Engineer: The target is a tail fiber assembly protein: MKLINLQRYILMNYFLGDGIQYFIDATGKDWYKSLPKFTKKYSLAIENDTGVIRSISEDASRLYPGGLTVVDVDSIPAGCDIFGGWVFDGEKVIPREYTLAEQQRQSDEKKKTLLAEAEATISTLERAVRLGMATGEEIRRLEAWERYSVLVSRVKQSDDWPQKPE

The starting minibinder is: SLLEEYRRMFRAAMEENRERFESIESPEFRLLLLVDMRGRVIEEFQGRYLDLMTPEEYQEVQEVMNREYDRAKAALQ

Structure prediction before any mutation:
């Protein structure tokens, strides 16, 4: 059962009496008349555009439907919650995939973290070389970390991350 | 607390509608009236307080919303 974008409306014929404002979905279905048709185990109130889950109940009458889409499903993954990390994809509940903008922000933060780590390592090794205290192994590590730092700085969207040196 | 504010709002709405509930003989129509009335309370509560709550706080409020609903539904049988 699915009700799309439930909104308040005024019925021409009030079956519950005066002063009641009902919910109607985008296809003309009434919320209250549709409640018995939610026969699957879980009823979900989801955001219209994203499918992000805002409430879950085994009884559809517990949901607040205003401005939301309501669907039922036979199962949900273990650990599914209403904190914004879960979506209905049109068929099943899955973990939320980040938008391209969110993915880019996460990529930028990872790049910043990896470059900071590389810089800290490079600074220590450079100091050893500058003071004439570097071993042959430390010299090789410095070159490897410098190469890694350059590769990390050039990572583009959809690129694989370079493997850290030892 | 916002939990007590919801309880106050819901219970006030139940009292305001007591005569309507008593006048309806059909258990089905009593439930539909309860669902509509609760929806109005939730709409008003969210309009006042939703922006002031974390997702975790809102989950706690939803648990209270469900508990108050279940109690009211049982009382209307």

Analyst: All structures and outcomes here are model predictions, so experiments might show something different.

Engineer: What comes of phenylalanine in place of Leu31 and lysine in place of Arg40, in the binder's second helix?

Analyst: This variant ranks better and becomes the working design. Leu31 has no steady contact, whereas Phe31 rests against the target's Tyr32, Leu35 and Ser61. Lys40 still meets target Gln21, losing arginine's hydrogen bond to the Gly19 backbone but also its closeness to the positive Arg8. Added packing or reduced repulsion could explain the gain.

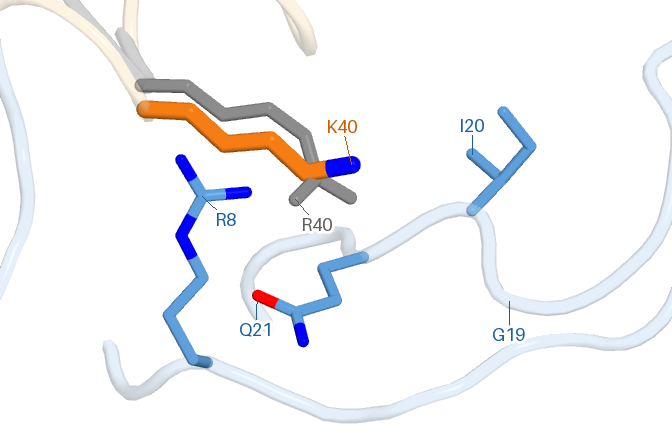
Lysine in place of Arg40, with the old side chain gray, the new one orange, and target Arg8, Gly19, Ile20 and Gln21 blue. In every panel, a dashed line is a polar contact in that particular model; the text goes by what most predictions agree on, which may be fewer bonds.

Engineer: And phenylalanine in place of Pro55, in the third helix?

Analyst: It ranks far worse. Proline lies against target Phe83, and with phenylalanine the binder has no reliable placement. The contacts don't explain why.

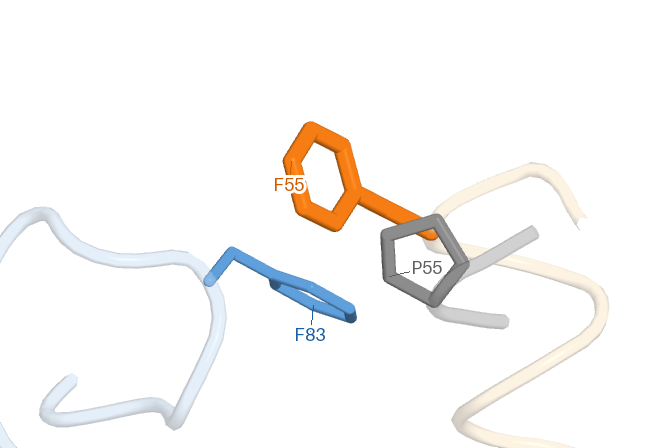
Phenylalanine in place of Pro55, with target Phe83.

Engineer: What about threonine in place of Gln62, in the same helix?

Analyst: That underperforms in silico. Glutamine only grazes the target's Arg54, Ser55 and Ile82, and the shorter threonine holds no steady contact. The binder's Phe31 and Exposed face nearby also loosen: Phe31 leaves target Leu35, and Glu56 leaves target Phe83. Threonine's poorer fit to helices may contribute.

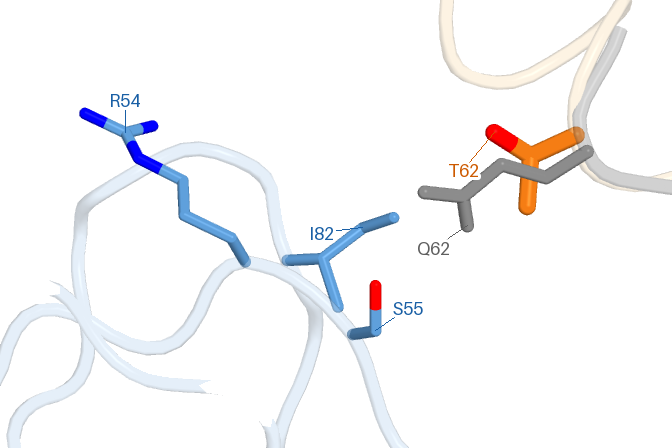
Threonine in place of Gln62, with target Arg54, Ser55 and Ile82.

Engineer: How about glutamine in place of Phe29 and aspartate in place of Glu43, in the second helix?

Analyst: The pair is inferior by the score. Gln29 gives up the ring's hydrophobic contacts with target Phe15 and Leu16. Asp43 still touches target Tyr64 but loses the salt bridge to Arg8, plausibly because it is one carbon shorter. Either loss could matter.

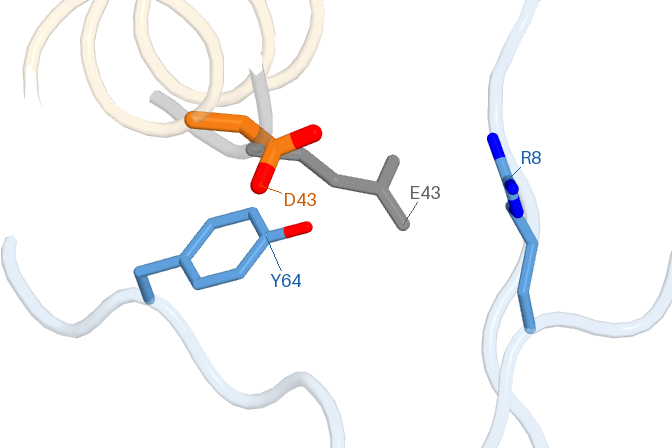
Aspartate in place of Glu43, with target Arg8 and Tyr64.

Engineer: What does tyrosine in place of Asn66 do in the third helix?

Analyst: It is predicted to stabilize the complex, and it joins the working design. Asparagine contacts only target Arg62. Tyrosine also lies against Ile56 and Ser57 and hydrogen-bonds to the Ile56 backbone, so a long ring with a polar tip seems to suit this target strand. Binder Tyr58 gains contacts too, with target Arg54 and Ile82.

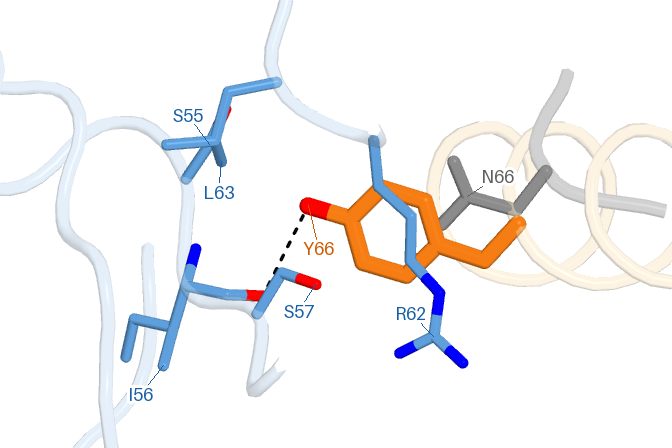
Tyrosine in place of Asn66, with target Ile56, Ser57 and Arg62.

Engineer: And lysine in place of Tyr58 with glutamine in place of Tyr66?

Analyst: That variant is far inferior by the score, with no dependable binding arrangement predicted. It removes two third-helix rings that supply packing and hydrogen bonds to the target backbone at Arg54 and Ile56. Their separate costs are unknown.

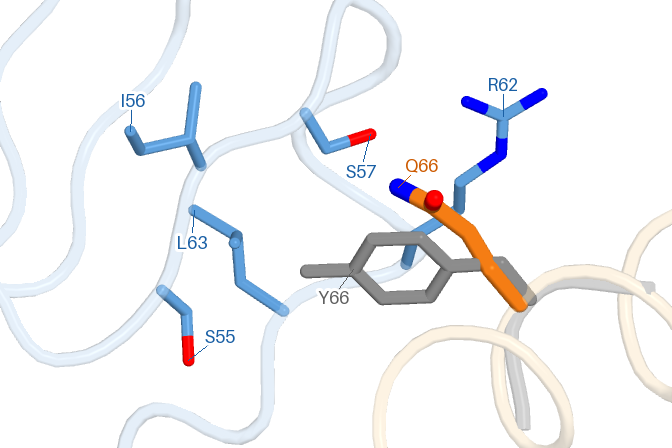
Glutamine in place of Tyr66, overlaid on the working design's pose, with target Ile56, Ser57 and Arg62.

Engineer: What about isoleucine in place of Phe31 and valine in place of Ile42, in the second helix?

Analyst: The ranking is about level, so the working design stays. Ile31 loses the ring's contacts with target Leu35 and Ser61, while Val42 still reaches target Tyr64. New hydrogen bonds from binder Arg38 to the target backbone may compensate.

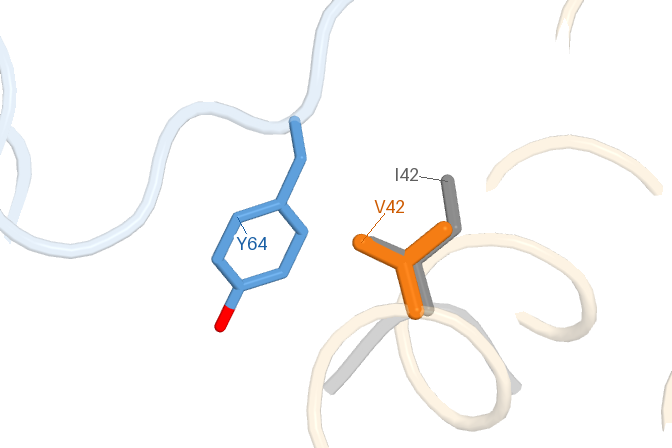
Valine in place of Ile42, with target Tyr64.

Engineer: How does tyrosine in place of Glu43 fare?

Analyst: It ranks worse. The ring keeps contact with target Tyr64, but glutamate's salt bridge to Arg8 and hydrogen bond to Gln21 disappear. Packing alone seems a poor substitute here.

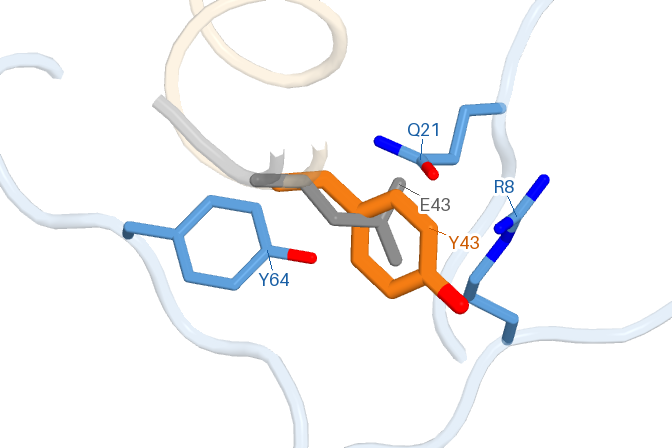
Tyrosine in place of Glu43, with target Arg8, Gln21 and Tyr64.

Engineer: And valine in place of Ile42 with tryptophan in place of Pro55?

Analyst: Together they outperform the working design in silico, and both carry forward. Val42 keeps its contact with target Tyr64, while Trp55 spans target Phe83 and Arg54, where proline meets only Phe83. Binder Asp36 also gains a hydrogen bond to target Tyr32. Tryptophan's broad surface may help, but its effect isn't isolated, and phenylalanine's result there shows that not just any ring will do.

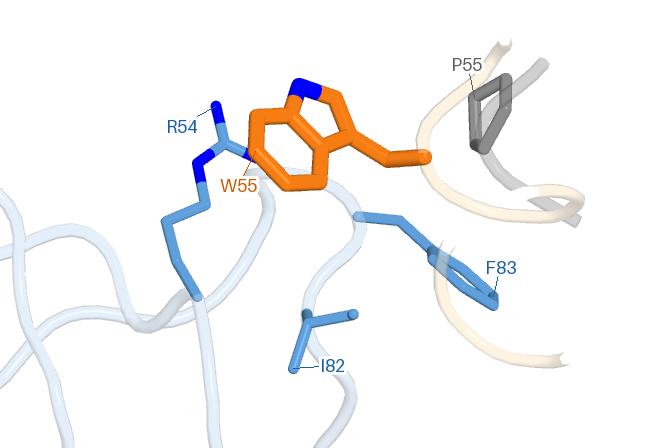
Tryptophan in place of Pro55, with target Arg54, Ile82 and Phe83.

Engineer: What happens with leucine in place of Glu43?

Analyst: It is predicted to destabilize the complex greatly, leaving the binder's position uncertain. In the working design, glutamate hydrogen-bonds to target Gln21 and Tyr64. Leucine's nonpolar side chain can make neither bond, which probably contributes.

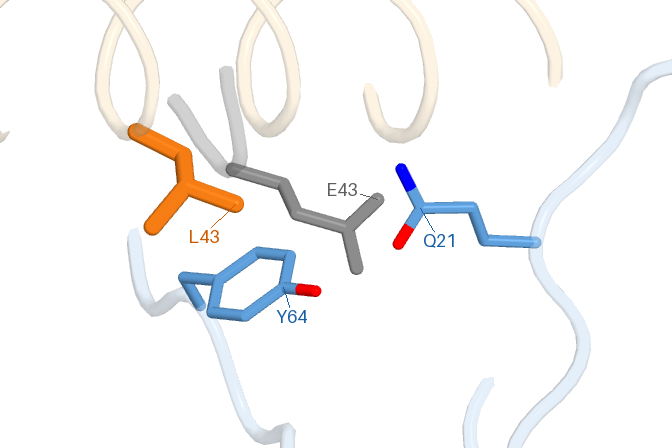
Leucine in place of Glu43, with target Gln21 and Tyr64.

Engineer: And asparagine in place of Arg38, in the second helix?

Analyst: This change is superior by the score and is kept. Arginine hydrogen-bonds to the target backbone at Ser61, Arg62 and Leu63, while asparagine merely brushes the first two, so these contacts don't explain the gain. Removing a positive charge beside target Arg62 might help, as might binder Tyr66 regaining its packing against target Ile56.

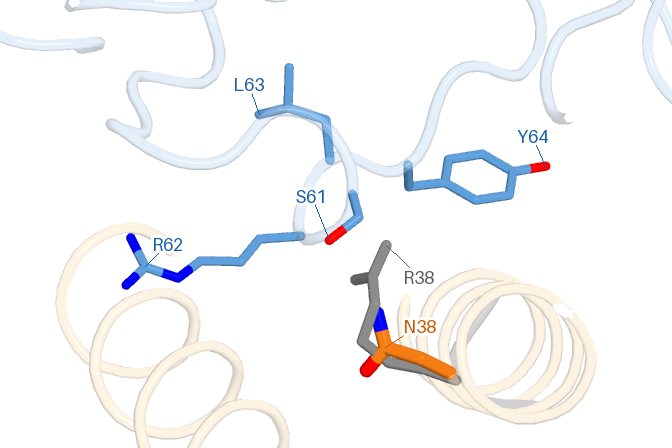
Asparagine in place of Arg38, with target Ser61, Arg62 and Leu63.

Engineer: What about leucine in place of Gly39, in the second helix, plus leucine in place of Tyr66?

Analyst: The variant underperforms by a wide margin in silico. Glycine scarcely meets the target, whereas Leu39 contacts its Phe23, Tyr32, Tyr64 and Pro65. Leu66 keeps only target Arg62, losing the strand contacts and backbone hydrogen bond. That loss may outweigh the new packing, or Leu39 may crowd the interface.

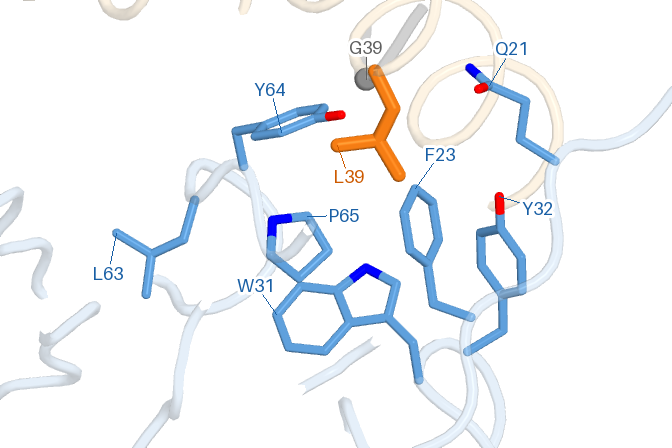
Leucine in place of Gly39, with target Phe23, Tyr32, Tyr64 and Pro65.

Engineer: How about valine in place of Leu33 and histidine in place of Lys73?

Analyst: They make little difference by the score, and neither is kept. In the second helix, Val33 loses a marginal contact with target Ile20. In the third, His73 loses the salt bridge to target Asp59, suggesting that bridge is dispensable.

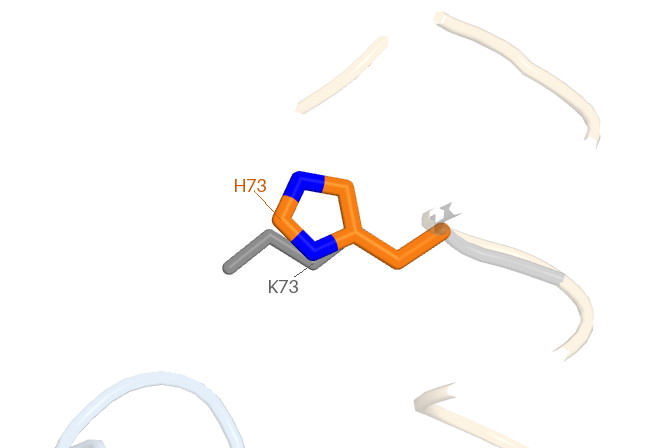
Histidine in place of Lys73, with the old binder overlaid on the new pose and no target residue near enough to draw.

Engineer: And isoleucine in place of Val35, in the second helix, with proline in place of Trp55?

Analyst: That combination ranks worse. Ile35 keeps target Tyr32 but trades target Leu35 for Ser61, and Pro55 keeps target Phe83 but loses Arg54. Binder Asp36 also loses its hydrogen bond to target Tyr32. This fits a useful role for tryptophan, though either change could be responsible.

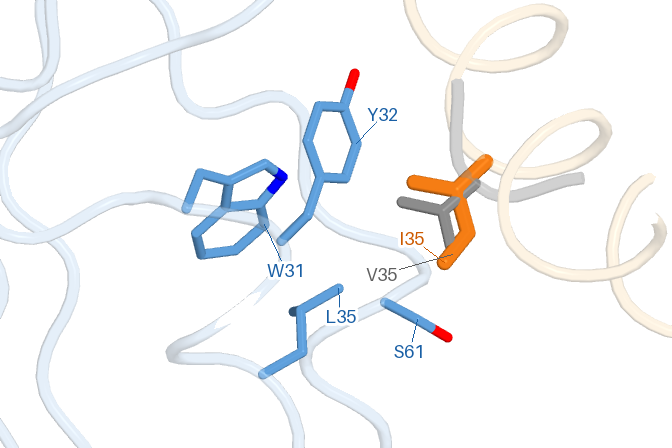
Isoleucine in place of Val35, with target Trp31, Tyr32, Leu35 and Ser61.

Engineer: What of asparagine in place of Val35 and isoleucine in place of Glu43?

Analyst: They are predicted to destabilize the complex severely, and no trustworthy placement emerges. Asparagine puts a polar group where valine nestles against target Tyr32 and Leu35. Isoleucine cannot form glutamate's salt bridge to target Arg8 or its hydrogen bond to Tyr64. Both are plausible chemical mismatches.

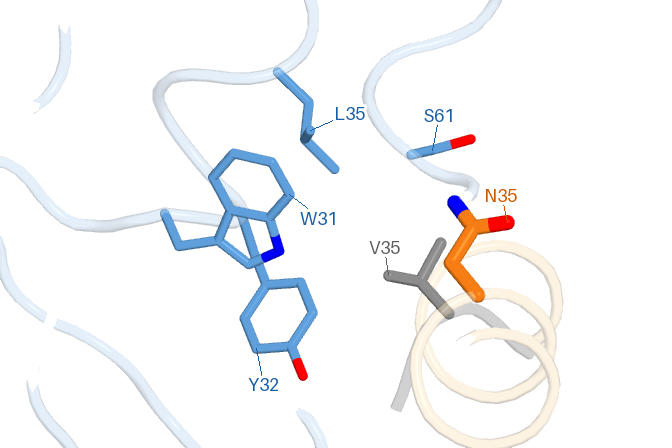
Asparagine in place of Val35, with target Trp31, Tyr32, Leu35 and Ser61.

Engineer: And aspartate in place of Tyr66?

Analyst: It ranks far worse. Aspartate gains a salt bridge to target Arg62 but abandons Ile56 and Ser57. The binder shifts, with Val42 leaving target Tyr64 and Trp55 leaving target Arg54. A charge pair apparently cannot replace tyrosine's fit against the strand.

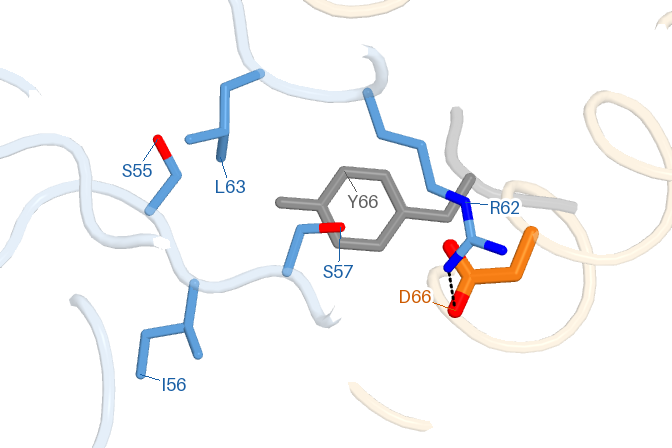
Aspartate in place of Tyr66, with target Ile56, Ser57 and Arg62.

Engineer: Which design is best overall?

Analyst: The working design with Phe31, Asn38, Lys40, Val42, Trp55 and Tyr66, which ranks far better than the start and has a confidently predicted interface. Its sequence is: SLLEEYRRMFRAAMEENRERFESIESPEFRFLLLVDMNGKVVEEFQGRYLDLMTWEEYQEVQEVMYREYDRAKAALQ

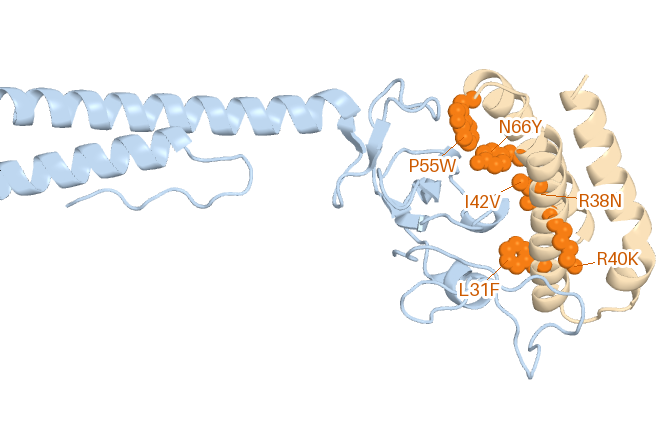
The final complex, with the target pale blue, the binder pale orange, and side chains that differ from the start as orange spheres.

Engineer: What does this target want from a binder?

Analyst: The predictions most clearly favor tyrosine at binder position 66, reaching the target's Ile56 backbone, and glutamate at 43, offering charge and hydrogen bonding to target Arg8 and Tyr64. Single changes also favor glutamine over threonine at 62, beside target Ser55, and asparagine over arginine at 38.

Paired changes give less certain support to tryptophan at 55, against target Arg54 and Phe83, and to hydrophobic side chains at 29 and 35, facing target Leu16, Tyr32 and Leu35. Valine appears sufficient at 42, and the binder's Phe31 and Lys73 seem replaceable.

The predictions argue against hydrophobic or aromatic replacements at 43, smaller side chains at 66, and phenylalanine at 55. They also disfavor gaining extra packing or a salt bridge at the expense of Tyr66.